# A minibinder against an Algoriphagus response regulator, mutation by mutation

The starting design is a helical minibinder of 83 residues that rests its first and fourth helices on a response regulator receiver domain-containing protein from Algoriphagus. Nothing here was measured: every structure and outcome is a computed prediction.

Target sequence: MNALIIDDEVDLCSLLSIQLRSMGVPNEFVNTIREAKVKFRENNYEIIFLDLNLTDGSGFEMLDFIKGYPKNQKVIVISAYDSERKKVIEQGADFFLPKPFTKKKVAEILDSI

Starting binder: SMTGDERRELRLQLRLTARSFRPSDEPSVRRLADIIEAYLRGELDDDQFRAQGQEGLADARRVYGRLPAEVREAYEQFEEALQ

Computed backbone of the complex, before any changes:
């Protein structure tokens, strides 16, 4: 099980990366949609964590990109706004992770996969 | 005793939690961000941080029910971090 983290907030990426490694999940992170598309094309990730607010575009754009290119991955959308939960699930996200997240919540989502 | 990775994890959690509090319209919630940021700057020791954090959480409890869900999650994370 390996993960890609797509978020422009380096502190969040660092925190989530540490937590995932502590759970035995190898991972990488990228800070832009451009980088994310390159990583996605070059690799197969079982899990993708995707922030909706990215500096070079919309996370919804990246969600559509991922879902238009099926690789059997699970997409976990990260957002500070719980009001976006329904929208992202309707657009194909498998899970919603509210910011700020806890290690316990991350583990619960991973156990569902 | 806390490992270096555990200490770094805690500090990252606190920094993100303070960012969730900072934009609040509630003064008692913004004060939680002030307390966390002071601790991260080294202005509070562990005992001062715990005491001020617990008092700040108690004060902010009065407005908890009208906070956005995301801010309530940050409140609960901070509560756990002080234990």
């Amino acid at each position: 099980m390996n993960a890609l983290i797509i978020d422009d907030e380096v502190d969040l990426c660092s925190l989530l990366s540490i937590q995932l490694r502590s759970m035995g999940v190898p991972n990488e992170f990228v800070n832009t949609i451009r980088e994310a598309k390159v990583k996605f094309r070059e690799n197969n990730y079982e899990i993708i964590f995707l922030d909706l607010n990215l500096t070079d575009g919309s996370g919804f754009e990246m969600l559509d990109f991922i879902k238009g290119y099926p690789k059997n991955q699970k997409v976990i959308v990260i957002s500070a706004y719980d009001s976006e939960r329904k929208k992202v699930i309707e657009q194909g996200a498998d899970f919603f992770l509210p910011k700020p997240f806890t290690k316990k919540k991350v583990a619960e989502i991973l156990d569902s996969i | 005793s806390m490992t270096g990775d555990e200490r770094r994890e805690l500090r990252l959690q606190l920094r993100l939690t303070a960012r969730s509090f900072r934009p609040s319209d509630e003064p008692s919630v913004r004060r939680l961000a002030d307390i966390i940021e002071a601790y991260l700057r080294g202005e509070l020791d562990d005992d001062q941080f715990r005491a001020q954090g617990q008092e700040g959480l108690a004060d902010a409890r009065r407005v908890y029910g009208r906070l956005p869900a995301e801010v309530r999650e940050a409140y609960e994370q901070f509560e756990e971090a002080l234990q």

Helix 1 provides most of the interface. Binder R8, E9, L12, Q13 and L16 cover the target helix bearing D11, L12, S14, L15 and I18. Salt bridges flank this patch: binder E9 pairs with target K103, binder R15 with target D11, and binder R19 with target E9 and D11. From helix 4, E73 and Q77 reach the target loop around P100. Each mutant is compared with the reference, meaning the best design so far.

## R8->E

Reversing the charge with R8->E in helix 1 is predicted to boost binding. Arginine and glutamate both lie against target I18, so the direct contact does not explain the gain. This mutant becomes the reference.

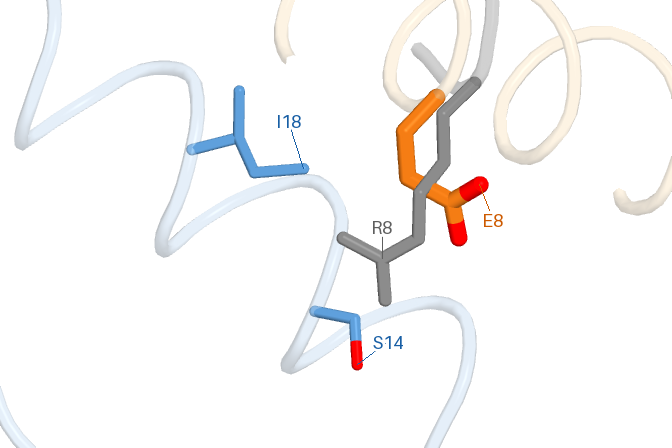
R8->E near target S14 and I18, with the old side chain gray, the new one orange and target residues blue. The close-ups each come from a single predicted structure, whose polar contacts are dashed; some don't hold up in repeat predictions, and the text doesn't count them.

## E8->F

With E8->F at the same site, the design ranks far worse. The ring still meets target I18, but neighbouring binder E9 loses its salt bridge to target K103. The added bulk may disturb that pairing, and E8 stays.

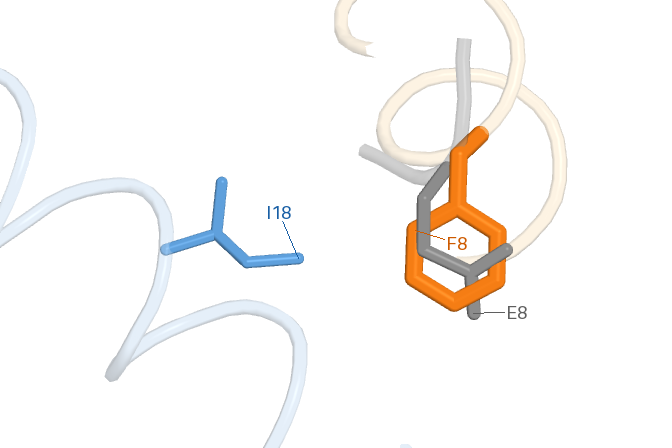
E8->F beside target I18.

## L12->I

The L12->I mutant, altered in the middle of helix 1, is predicted to bind more weakly. Isoleucine covers target D11, S14 and L15 as leucine does, yet binder L16 parts from target L15 and binder Q77 loses a hydrogen bond to the target P100 backbone. Branching at the beta carbon may shift how the binder sits.

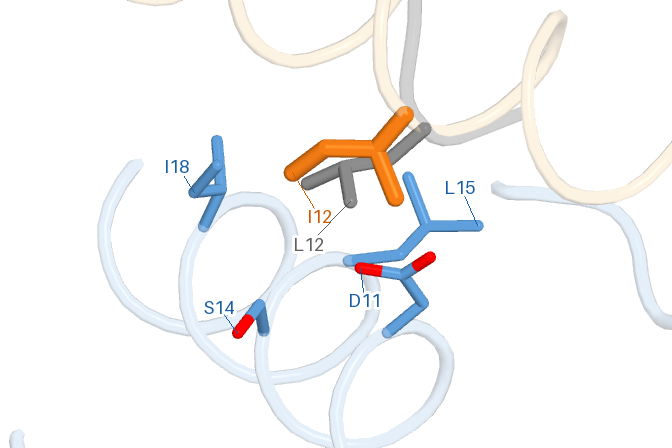
L12->I among target D11, S14, L15 and I18.

## Q77->W

In helix 4, Q77->W is predicted to be tolerated, without a gain. Glutamine hydrogen-bonds to the target backbone at P100 and F101 and leans on P100 and T102, whereas tryptophan only grazes T102. Those interactions seem dispensable, though the reference keeps Q77.

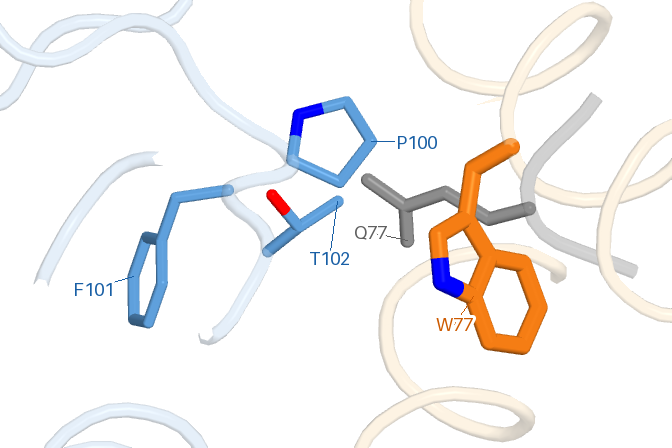
Q77->W beside target P100, F101 and T102.

## E9->R

E9->R in helix 1 is predicted to destabilize the complex severely. Glutamate lies across target L15 and I18 and pairs with K103, while the arginine mutant cannot be placed reliably. A positive charge facing that lysine is a plausible cause.

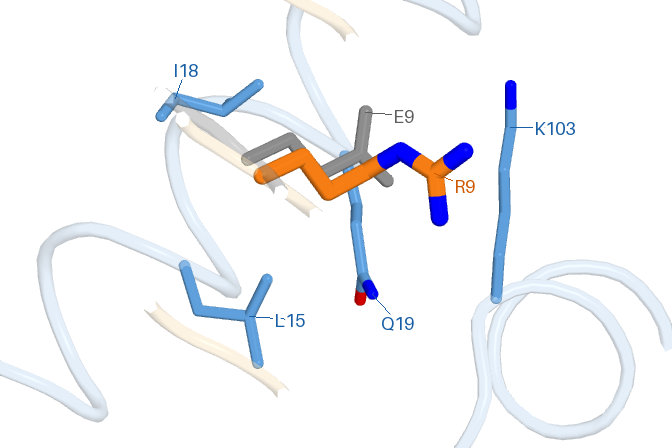
E9->R with target L15, I18, Q19 and K103.

## R15->I

The ranking hardly moves with R15->I in helix 1. Arginine rests on target D11 and forms a salt bridge with it, whereas isoleucine scarcely reaches it. Binder R19 may be enough to satisfy that aspartate. R15 remains in the reference.

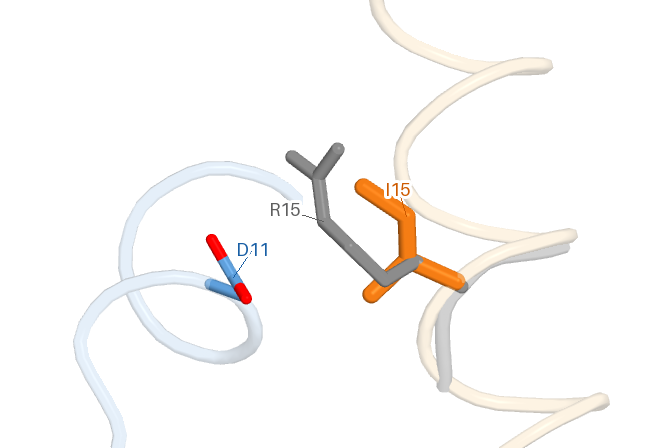
R15->I next to target D11.

## L12->H

L12->H is predicted to diminish binding sharply. Leucine's seat on target D11, S14 and L15 gives way to an uncertain binding mode. Histidine is probably too polar for a position that covers a target leucine.

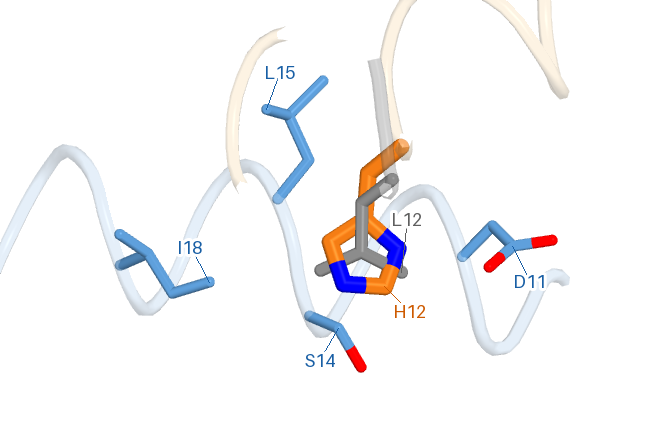
L12->H with target D11, S14, L15 and I18.

## E9->D

Shortening the side chain with E9->D makes the design rank far worse. No dependable arrangement emerges for this mutant, although its charge is unchanged. Glutamate's extra methylene is presumably needed to cross target L15 and I18 and still reach K103.

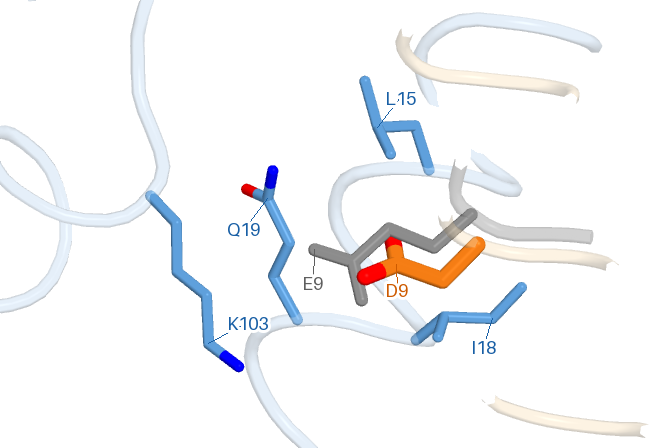
E9->D near target L15, I18, Q19 and K103.

## L12->T

The mutation L12->T is predicted to be highly damaging. The model no longer settles on a placement, whereas leucine fits against target D11, S14 and L15. Threonine is beta-branched like isoleucine, and also smaller and more polar, which may explain the heavier penalty.

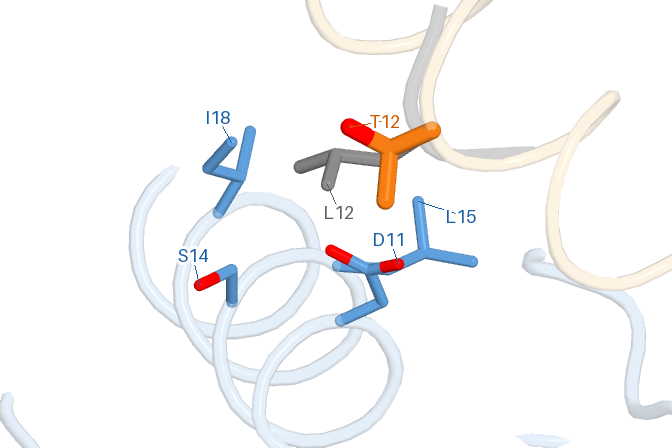
L12->T facing target D11, S14, L15 and I18.

## L16->V

One turn along helix 1, L16->V ranks worse. Leucine spans target D11, L12 and L15, but valine retains only D11, and binder E9 also slips off target L15. Valine appears too short to reach the target's leucines.

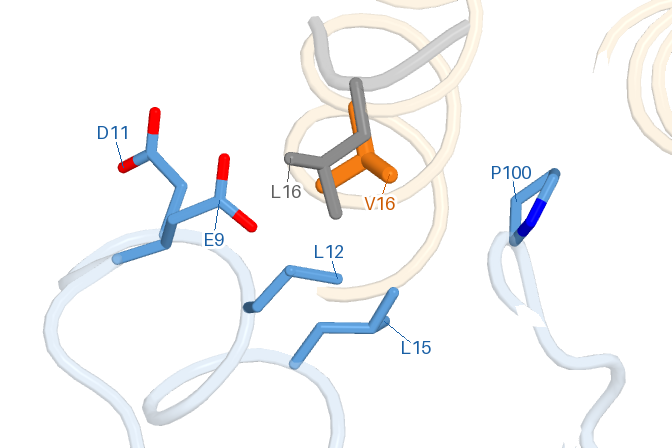
L16->V with target E9, D11, L12, L15 and P100.

## E9->L

The E9->L mutant is predicted to bind far more weakly. Its position on the target is unresolved. Leucine could in principle cover target L15 and I18 as glutamate does, but cannot pair with K103. Together with arginine and aspartate, it suggests that this site needs both length and negative charge.

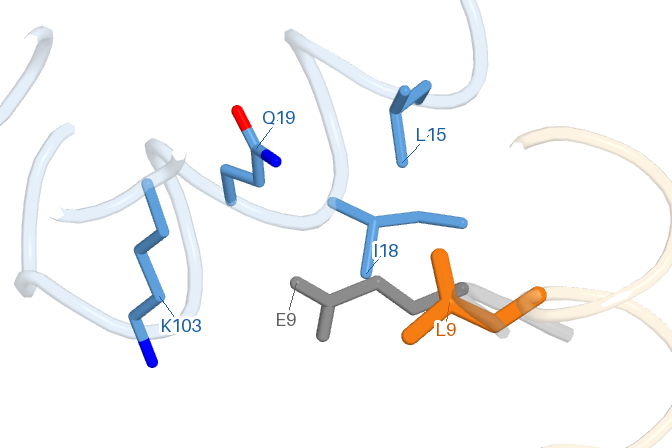
E9->L beside target L15, I18, Q19 and K103.

## S20->I

S20->I, toward the end of helix 1, is predicted to stabilize the complex greatly. Serine has no persistent partner on the target, whereas isoleucine sits against target P100. Burying the nonpolar proline ring is the likely benefit. I20 joins E8 in the reference.

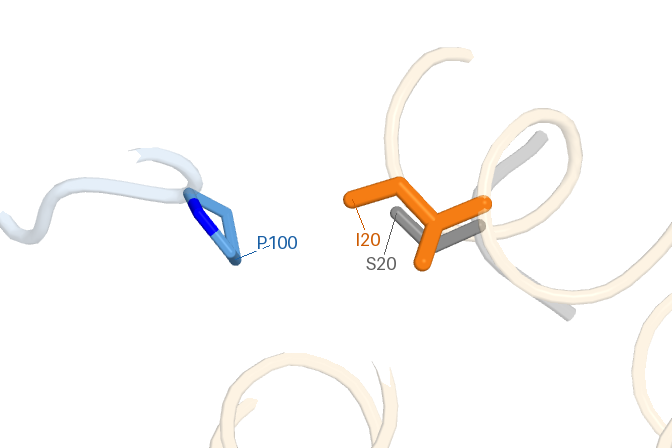
S20->I next to target P100.

## E73->R

With E73->R in helix 4, the design is predicted to bind more tightly. Glutamate simply rests on target P100. Arginine lies along target P98 and P100, hydrogen-bonds to the backbone of A80 and K99, and forms a salt bridge with D82. Binder E70 also comes to touch target A80. The guanidinium can donate hydrogen bonds to backbone carbonyls, which a carboxylate cannot, and this probably contributes. R73 is carried forward.

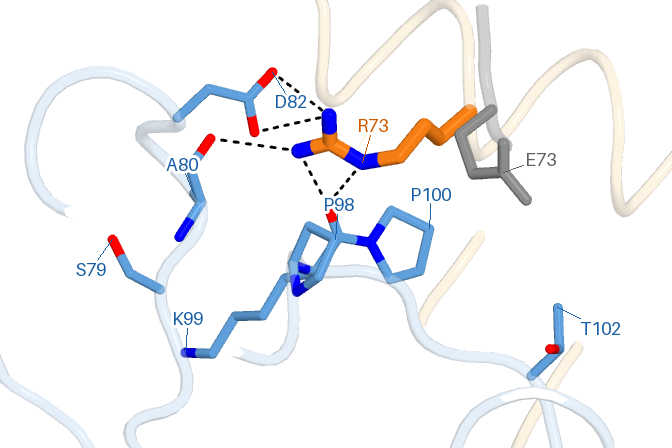
E73->R among target A80, D82, P98, K99 and P100.

## L16->I

L16->I ranks about level with the reference. Isoleucine gives up leucine's contact with target E9 but holds target D11, L12 and L15. Set beside valine, this suggests that nonpolar reach matters more here than branching. The binder keeps L16.

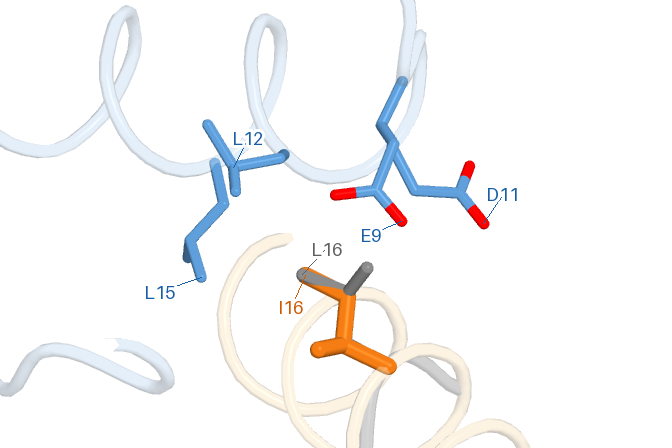
L16->I with target E9, D11, L12 and L15.

## E55->A

In helix 3, E55->A is predicted to leave binding essentially unchanged. Neither side chain engages the target consistently, which fits a neutral result. The mutation is not kept.

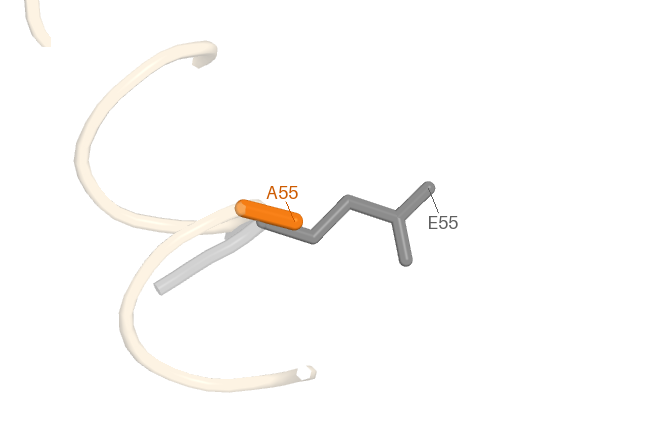
E55->A, with no target residue close enough to draw.

## L82->V

Near the end of helix 4, L82->V is predicted to be tolerated, with little effect either way. Leucine and valine alike lack a lasting target contact, and the reference stands.

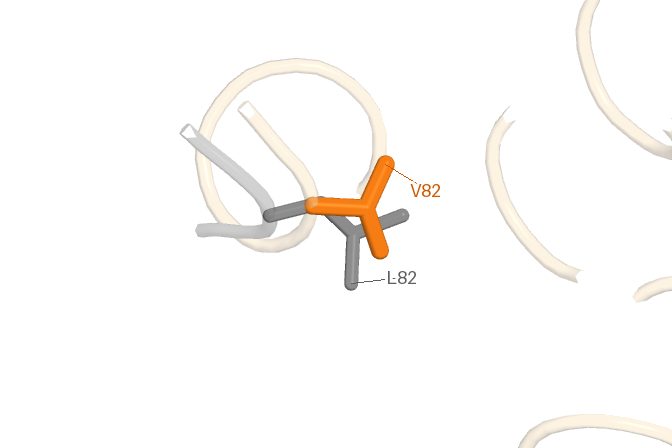
L82->V, with no target residue in drawing range.

## I36->A

I36->A in helix 2 is predicted to be advantageous. Neither residue makes regular contact with the target, but the helix 4 contacts change. Binder R73 now lies against target K99, and binder E80 meets target T102 and hydrogen-bonds to the K103 backbone. Meanwhile binder E70 leaves target A80, and binder Q77 leaves target T102. The smaller side chain may let the helices settle differently, although the link is indirect. A36 enters the reference.

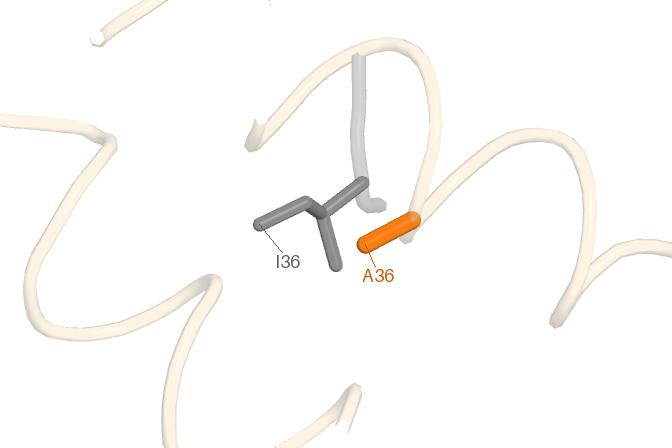
I36->A, with no target residue near enough to show.

## L12->Y

The L12->Y mutant ranks about the same as the reference. Tyrosine preserves the contacts with target D11, S14 and L15 and adds I18, which binder E8 relinquishes. Like leucine, it offers ample nonpolar surface without beta branching, which may distinguish it from isoleucine, histidine and threonine. Leucine stays.

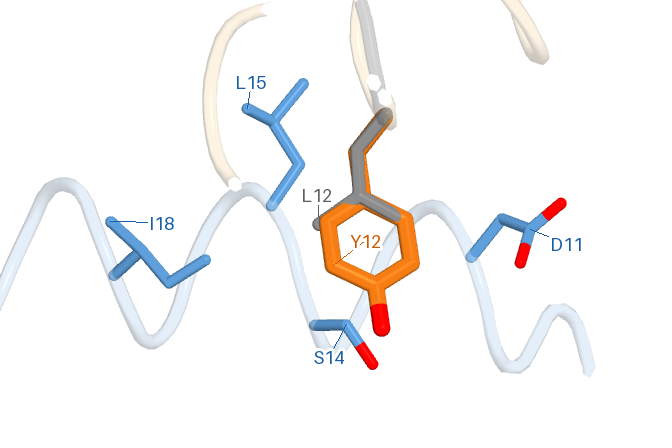
L12->Y among target D11, S14, L15 and I18.

## R73->I

R73->I is predicted to diminish binding greatly. Isoleucine touches target P100 and F101, but lacks arginine's backbone hydrogen bonds to A80 and K99 and its packing along P98 and K99. Binder E70 picks up target P100, while binder E9 loses a hydrogen bond to target Q19. Nonpolar contact apparently cannot replace arginine's reach and hydrogen bonding, so R73 is retained.

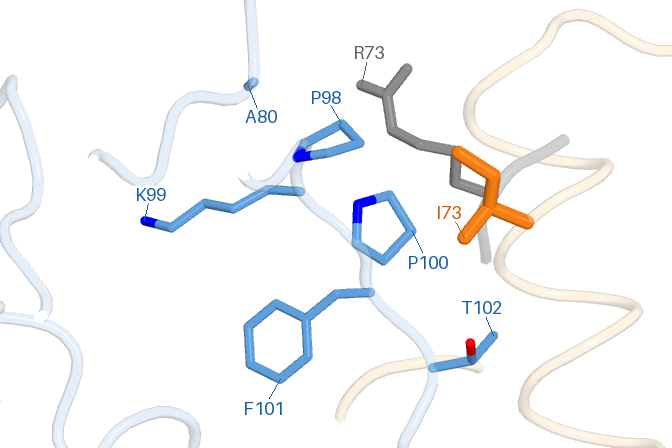
R73->I with target A80, P98, K99, P100 and F101.

## R8->E, S20->I, I36->A and E73->R together

The best design carries these four mutations. It ranks far better than the start, and its interface is predicted with confidence.

Final binder: SMTGDEREELRLQLRLTARIFRPSDEPSVRRLADIAEAYLRGELDDDQFRAQGQEGLADARRVYGRLPAEVRRAYEQFEEALQ

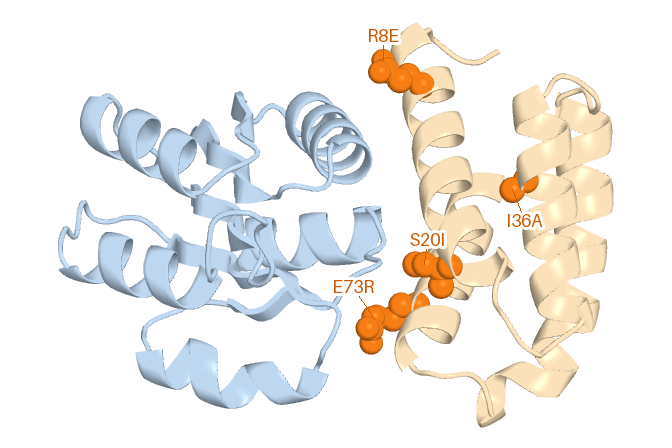
The final complex, with the target pale blue, the binder pale orange and side chains that differ from the start as orange spheres.

## What this target wants

Against the target helix bearing L15 and I18, the predictions favor glutamate at binder position 9, where it reaches target K103 and Q19, and also at position 8. Binder position 12 suits leucine or tyrosine, and position 16 leucine or isoleucine. At the target's P100 loop, they favor a nonpolar isoleucine at binder position 20 and an arginine at 73 to bond with the backbone. Alanine at 36 seems to help indirectly, perhaps by bringing binder E80 onto target T102 and K103. Binder positions 15 and 77 touch the target but each tolerates the replacement tried, as do the noncontacting 55 and 82.

In the binder, the predictions argue against phenylalanine at 8, shortening or removing the acid at 9, histidine or beta branching at 12, a side chain as short as valine at 16, and giving up the hydrogen-bond donor at 73.